The target is an ATPase involved in chromosome partitioning, from Desulfallaceae, with the sequence: MKTVAVYGFAASTGKSSVAKELAGFFHLQGRSTMLVDMDLVKGNLAERLGLNSSPNIGIWLKDIFKWLDSIPCWKIKYTMDEIEPYLQTFDGLSVLASNTEGNLAGSPLLLNGVDVLLRSLLDTSFDVLIFDTNEEVRDYTLNMLLRMNKVLLVAEPFGFSLPNAEAFVRLLVDEGFSMDKFGLVLNRYPTYAEEDPLEISRALGVPLYGVLPNYPDLTGKKGYARIFTMNRTNRFTEEVGKIADKIWGENFFV

The starting design is a minibinder of 91 residues, with the sequence: SKIIKIVFKRVDKYAEKFKKGNEEERLKLLEKVAKELKKDLDAEEADVPVDKDGNQEIVLLLKNGKLVLIFFQVSPEFLKRKRPYEVLIEE

Predicted complex (target, then binder):
């Protein structure tokens, strides 16, 4: 199983688009893949995919909370048959949809609930789990990141996206996370950019996983209820495919 | 943190044995390490939850109610590390 979180550092870095496009590409390769909306506050991934608001991650978390009064969180594990009712599908891709069950971030049970959820997901037979995240580091975010094989840092070449990515890496390394977890994805990289992507990668101390061109179809009506890596071949989808291949190849050995 | 340093000192003694072990040997090793860490940290509980991919975890409940999560990955990139594990202290 490959576990990948996709993290963004400003509003609209395109991290959610990178997450769904990676998940779609893994699915196209015949990998059993789940796309998880882990933004429990403002997540809208299900809406962007044209999925129903229910079932979702918030409904599953509320079910988990029923057990936490009597059973320690590390002793609770859902089977695949118990998880399946909480999933939706997008053209065969499994989706754990966005929370619509109110503000769970304020619940005293949230950390323990997320622990059960993550431990249960990792015990499934999926080949790939792709987690779409929020821009803030919340208490449950650290537990999720602990369990990831890779954390993709989606940054733009402009604004505060790169400084915020550096601050995030520093925060997690100070918490004891390995630098080997991180990979850089430069999104919306213009042809006129003067800075070499490899120089940006070197300055951050984070390996470059990909450079994605601006792809306007990802936004608005053209991007609604679509995953372009599942049905198009172009410069954008080819670069997403290279990122996916790099992630997948890291777990093959001789 | 003092807790993280204690965990490193204990678990690092077994890092090479963990890397070389099979799934059954790793589980037995982590159960031993969890028992030793329970004593080292004066913890309320210690346990070894296991998953299907052999990603092994040690969980300790401290007397102050905090959780110490120690997560081992058996992927090749992690097994090449000096420390094939990471530590989180959770409120």
């Amino acid at each position: 199983m490959k576990t990948v979180a996709v993290y963004g550092f400003a509003a609209s870095t395109g991290k959610s688009s990178v997450a769904k496009e990676l998940a779609g590409f893994f699915h196209l390769q015949g990998r059993s893949t789940m796309l998880v909306d882990m933004d429990l506050v403002k997540g809208n991934l299900a809406e962007r995919l044209g999925l129903n608001s229910s079932p979702n991650i918030g409904i599953w978390l509320k079910d988990i909370f029923k057990w936490l009064d009597s059973i320690p969180c590390w002793k609770i594990k859902y089977t695949m048959d118990e998880i399946e009712p909480y999933l939706q599908t997008f053209d065969g891709l499994s989706v754990l949809a966005s929370n619509t069950e109110g503000n769970l971030a304020g619940s005293p049970l949230l950390l323990n609930g997320v622990d059960v959820l993550l431990r249960s997901l990792l015990d499934t037979s999926f080949d790939v789990l792709i987690f779409d995240t929020n821009e803030e580091v919340r208490d449950y975010t650290l537990n999720m990141l602990l369990r990831m094989n890779k954390v993709l840092l989606v940054a733009e070449p402009f604004g505060f996206s790169l400084p915020n990515a550096e601050a995030f890496v520093r925060l997690l390394v100070d918490e004891g996370f390995s630098m080997d977890k991180f990979g850089l994805v430069l999104n919306r990289y213009p042809t006129y950019a003067e800075e070499d992507p490899l120089e940006i990668s070197r300055a951050l101390g984070v390996p470059l996983y990909g450079v994605l061109p601006n792809y306007p179809d990802l936004t608005g009506k053209k991007g609604y209820a679509r995953i372009f890596t599942m049905n198009r071949t172009n410069r954008f989808t080819e670069e997403v495919g290279k990122i996916a291949d790099k992630i997948w190849g890291e777990n093959f050995f001789v | 943190s003092k807790i993280i340093k204690i965990v490193f000192k204990r678990v690092d003694k077994y890092a090479e044995k963990f890397k070389k072990g099979n799934e059954e040997e790793r589980l037995k090793l982590l159960e031993k390490v969890a028992k030793e860490l329970k004593k080292d940290l004066d913890a309320e509980e210690a346990d070894v939850p296991v998953d299907k991919d052999g990603n092994q975890e040690i969980v300790l409940l401290l007397k102050n109610g905090k959780l110490v999560l120690i997560f081992f990955q058996v992927s090749p990139e992690f097994l090449k590390r000096k420390r094939p594990y990471e530590v989180l202290i959770e409120e």

The binder lays a four-stranded sheet across a largely helical surface of the target. On one side, binder residues including V59, L61 and L67 gather around the target's W74. The middle of the sheet covers the target's L122, L142 and L146, close to the charged side chains of D115, R119, D123 and R147. A binder helix and the loop after it extend the interface to the target's S178, D180 and C-terminal region. These structures, and all the outcomes below, are computed predictions that have not been tested by experiment.

Each mutant carries one substitution in the binder and is compared with the parent sequence, meaning the best design up to that point.

The first mutant is L69V, in the third strand, where the leucine rests against the target's L146. Its predicted binding outlook is strongly negative. No reliable bound arrangement emerges, so the contacts of the valine are unknown. Valine is also hydrophobic and suits a strand, but it is shorter and probably fails to reach L146. The starting design remains the parent sequence.

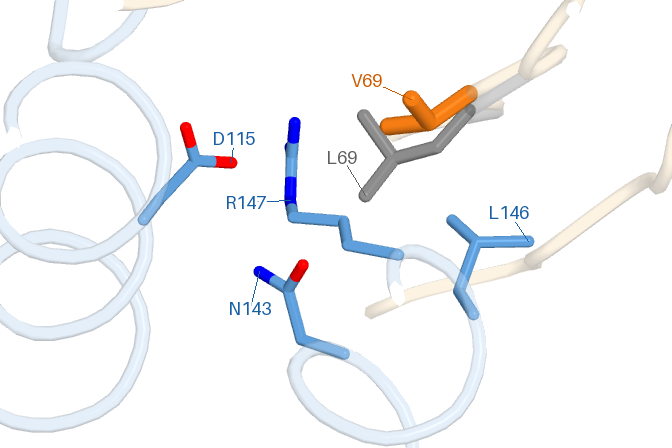
L69V laid onto the parent's pose, with the old side chain in gray, the new one in orange, and target residues D115, N143, L146 and R147 in blue. Throughout, dashed lines are the polar contacts of just the one model drawn; some don't hold up in repeat predictions, and the text doesn't count them.

R81F replaces a loop arginine that hydrogen-bonds to the target's S178 and forms a salt bridge with D180. Next to the parent sequence, this mutant is predicted to bind far worse, and it cannot be placed on the target with confidence. A phenyl ring offers neither a charge nor a hydrogen-bond donor, which likely makes it a poor partner for this polar loop. R81 stays.

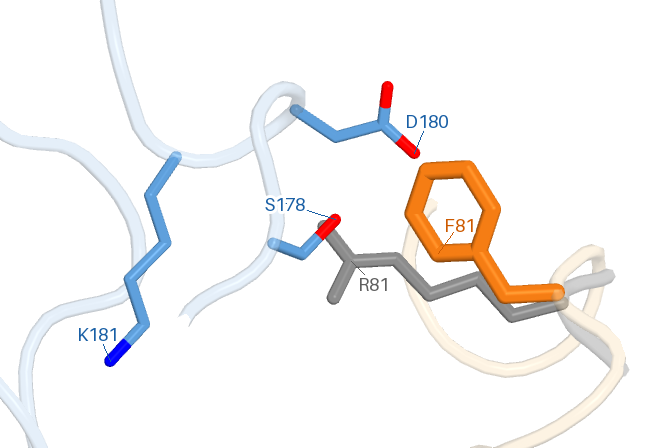
R81F laid onto the parent's pose, beside target residues S178, D180 and K181.

E86M lies in the fourth strand. The glutamate lies against the target's F177, accepts a hydrogen bond from the backbone of S178 and pairs with K181. Under this substitution, interaction with the target is expected to be strongly disfavoured. The modelled complex is too uncertain to read. Methionine could supply nonpolar contact, but the polar bonds depend on the carboxylate, and their loss is the probable cost. E86 is retained.

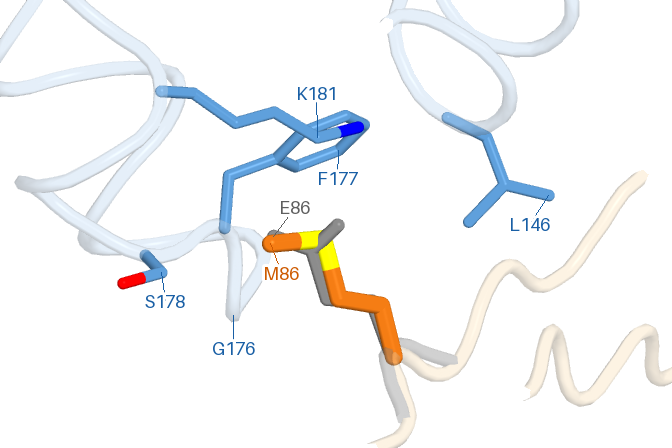
E86M laid onto the parent's pose, near target residues F177, S178 and K181.

K52E reverses the charge of a loop residue that touches the target's D123, T124 and S125 and makes a backbone hydrogen bond to D123. The mutant is predicted to bind far worse, with no well-defined position on the target. A plausible cause is repulsion between the new carboxylate and D123. The parent sequence keeps its lysine.

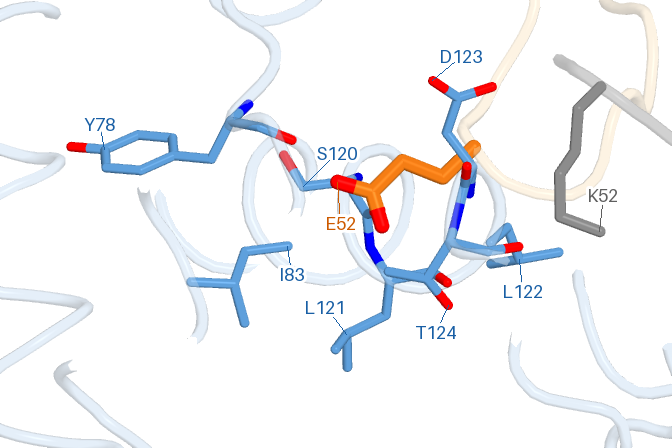
K52E laid onto the parent's pose, near target residues L122, D123 and T124.

N55E alters a second-strand asparagine that has no consistent contact with the target. The computed binding outlook is strongly negative, and no dependable complex is obtained. The parent's contacts do not explain this result, although an added negative charge can act beyond the residues it touches. N55 is left in place.

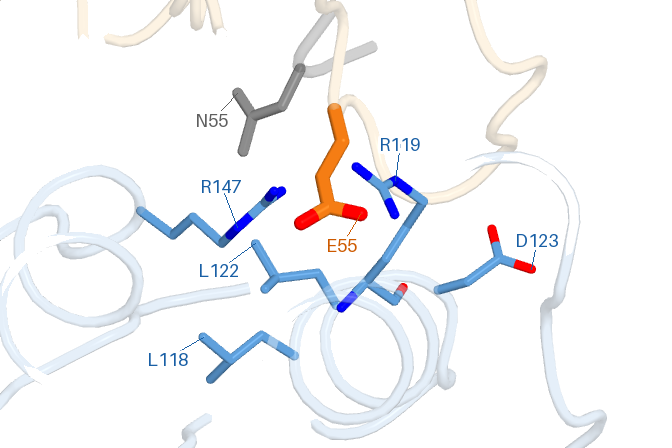
N55E laid onto the parent's pose, with target residues R119, L122, D123 and R147.

E57F falls in the same strand. Here the glutamate forms salt bridges with the target's R119 and R147, while also lying near the like charge of D115. Compared with the parent sequence, the mutant is predicted to bind far worse, and its placement is unresolved. Any relief of repulsion from D115 appears to be outweighed by leaving the arginines without their acidic partner. E57 stays.

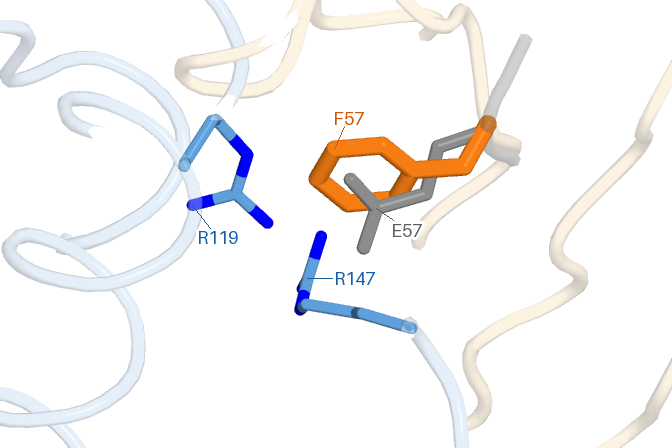
E57F laid onto the parent's pose, beside target residues R119 and R147.

P76Y changes a proline in the third helix that sits against the target's N251 and F253. With this substitution, the modelled interaction is strongly disfavoured. There is no trustworthy bound structure to show why. Tyrosine may be too bulky for the space, or the proline's constrained backbone may help to position the helix. The proline is kept.

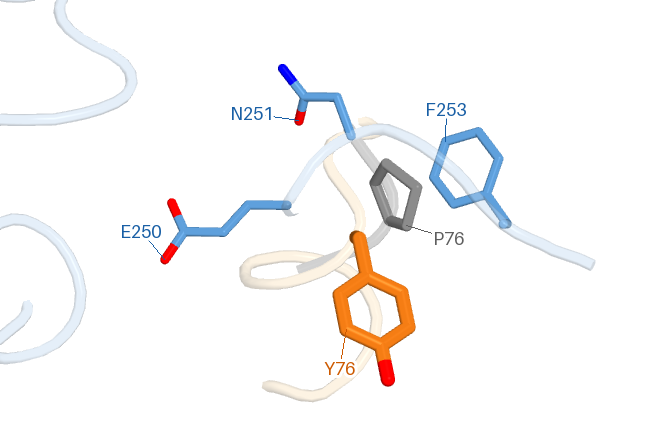
P76Y laid onto the parent's pose, beside target residues E250, N251 and F253.

D47I is in the first strand, where the aspartate both touches the target's W74 and hydrogen-bonds to it. The mutant is expected to bind far worse, and it settles into no convincing complex. Tryptophan is mostly nonpolar, but its ring NH is a hydrogen-bond donor. Isoleucine has no side-chain acceptor, which may account for the loss. The parent sequence is still the starting design.

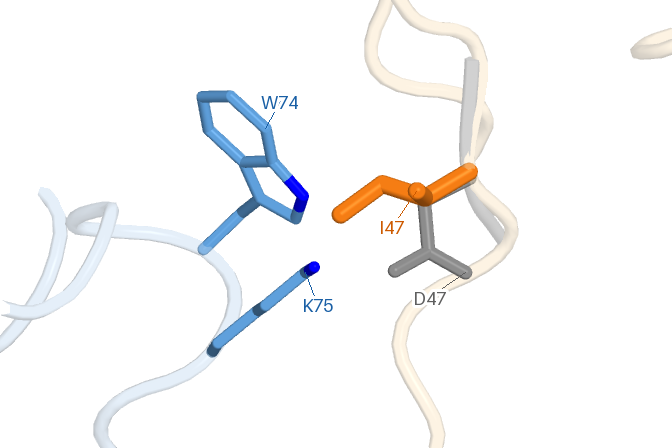
D47I laid onto the parent's pose, beside target residues W74 and K75.

E90M replaces a fourth-strand glutamate that contacts the target's L111, hydrogen-bonds to N143 and lies close to the acidic D115. The predicted binding outlook is positive. Methionine gives up the hydrogen bond but fits against L111, N112 and D115. Unlike the binder's E57, this glutamate has no salt bridge to offset its proximity to D115, so a neutral, flexible side chain probably removes repulsion while adding packing. The E90M mutant becomes the parent sequence.

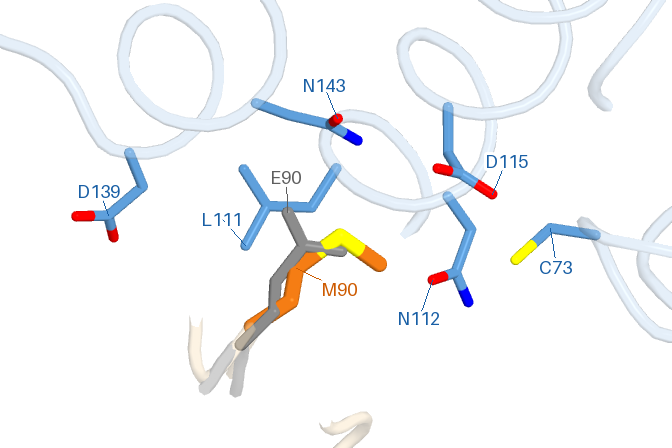
E90M among target residues L111, N112, D115 and N143.

P49I changes a first-strand proline that, in this parent, only grazes the target's W74 and R119. Next to the parent sequence, the mutant is predicted to bind better. Isoleucine makes steady contact with W74. The gain plausibly comes from covering more of the indole ring, and a β-branched residue also suits a strand better than proline does. The parent sequence now carries E90M+P49I.

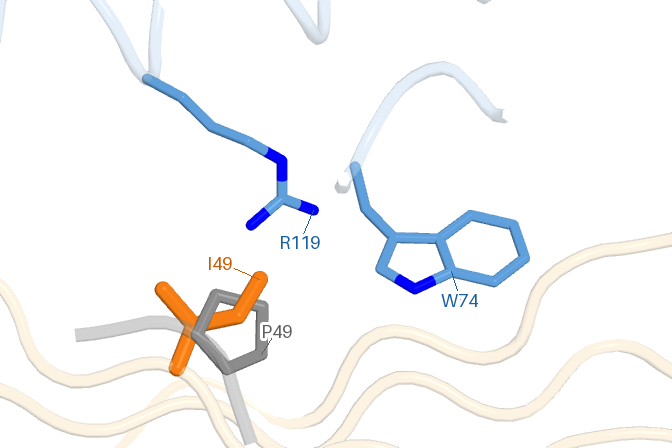
P49I beside target residues W74 and R119.

E57D keeps the charge of the second-strand glutamate that pairs with the target's R119 and R147, but shortens it by one methylene group. Under this substitution, interaction is predicted to be strongly disfavoured. Aspartate makes neither salt bridge and scarcely reaches R147. Elsewhere, the binder's L69 loses contact with the target's L146, and the binder's D53 and Q73 lose their hydrogen bonds to the target backbone at M1 and M148. Taken with E57F, this suggests that the position needs both negative charge and sufficient reach. The glutamate is retained.

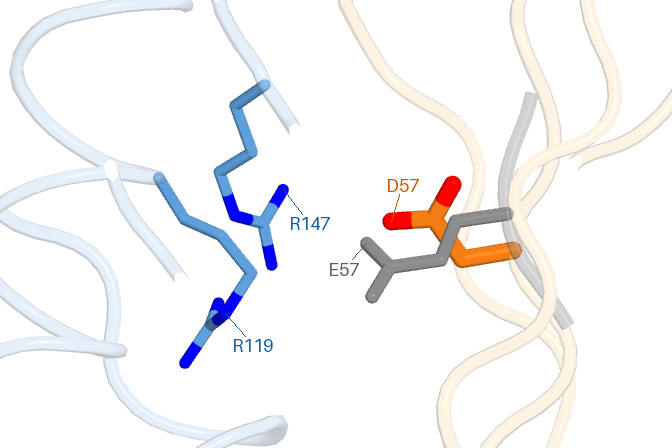
E57D beside target residues R119 and R147.

K52H replaces the loop lysine, which in the current parent touches the target's D123 and T124 and is linked to them by hydrogen bonds involving the backbone. The mutant is predicted to bind about as well. Histidine preserves the backbone hydrogen bond to D123 and lies against D123 and S125, while the binder's F71 gains contact with the target's L122. Since histidine is usually uncharged, the comparison with K52E suggests that avoiding an acid matters more here than supplying a positive charge. The parent sequence keeps K52.

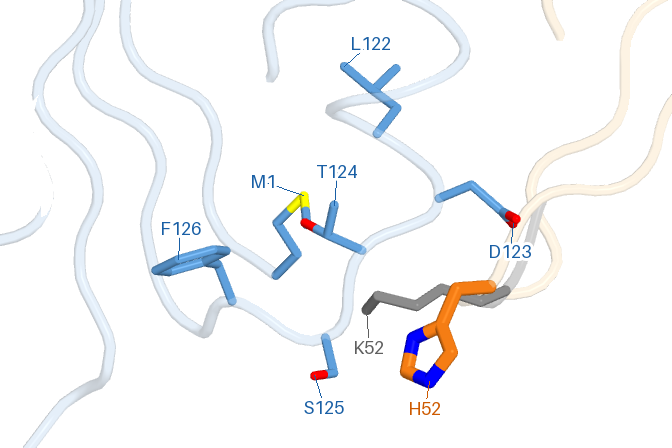
K52H near target residues L122, D123, T124 and S125.

F71E is in the third strand, where the phenyl ring lies over the target's L146 and R147. Relative to the parent sequence, computed binding is far worse. The glutamate does form a salt bridge with R147, but the ring's packing is gone, as are the hydrogen bonds from the binder's D53 and Q73 to the target backbone. The new ion pair probably cannot repay the cost of stripping water from a carboxylate beside a hydrophobic patch. F71 stays.

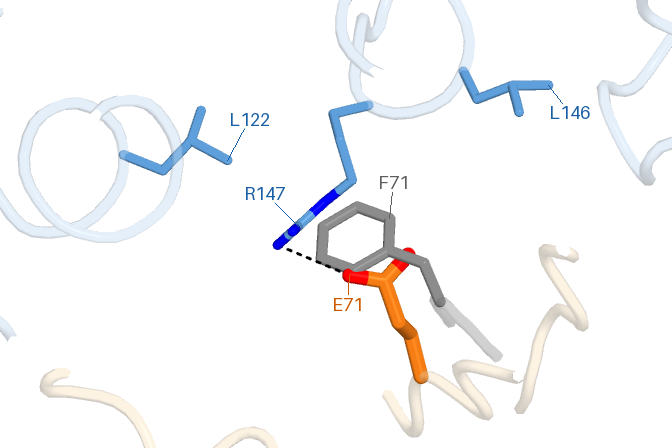
F71E beside target residues L122, L146 and R147.

D51F replaces a first-strand aspartate that makes only glancing contact with the target's D123. The mutant is predicted to bind better. The ring settles against the target's R119, L122 and D123, and the binder's F71 now also reaches L122, although D53 of the binder loses its hydrogen bond to the target's M1. The likely benefit is burial of the leucine and the arginine's aliphatic stem, together with removal of an acid near D123. This substitution is carried forward.

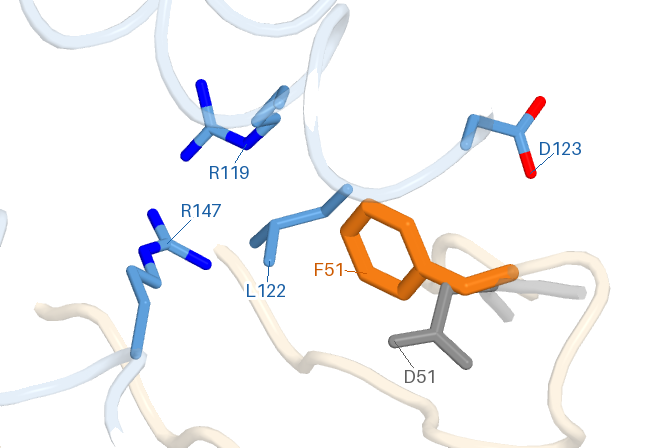
D51F among target residues R119, L122, D123 and R147.

The best design in the series is E90M+P49I+D51F, which has a confidently modelled interface and is predicted to bind far better than the starting design. Its sequence is: SKIIKIVFKRVDKYAEKFKKGNEEERLKLLEKVAKELKKDLDAEEADVIVFKDGNQEIVLLLKNGKLVLIFFQVSPEFLKRKRPYEVLIME

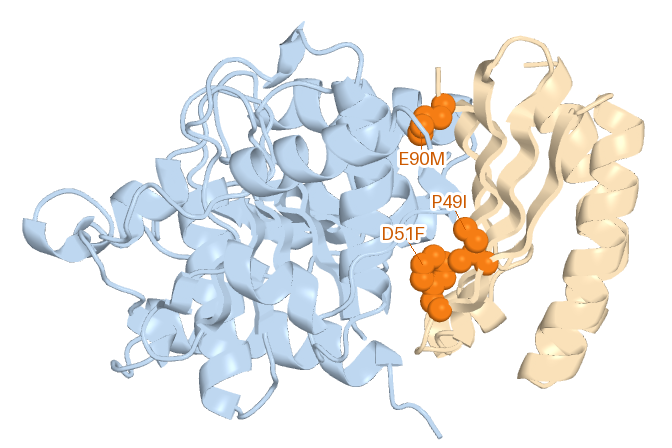
The whole final complex, with the target in pale blue, the binder in pale orange, and the side chains introduced by E90M+P49I+D51F as orange spheres.

For this target, the predictions favour a sheet with nonpolar side chains large enough to reach its hydrophobic patches. The binder's I49, V59, L61 and L67 surround the target's W74. Aromatic rings at binder positions 51 and 71 cover the target's L122, leucines at 69 and 88 meet L146, and methionine at 90 lies against L111. Around this packing, the predictions favour closely matched polar groups: aspartate at binder position 47 for the target's W74, glutamate at 57 for R119 and R147, arginine at 81 for D180, and glutamate at 86 for S178 and K181.

The changes to avoid, by the same predictions, are exchanging those polar groups for hydrophobic ones, shortening the side chain at binder position 57 or 69, and replacing the proline at 76 with tyrosine. Acidic residues compare poorly at binder positions 51, 52, 55, 71 and 90, whereas position 52 accepts either lysine or histidine. Charge is favoured where it reaches a complementary partner without displacing nonpolar packing.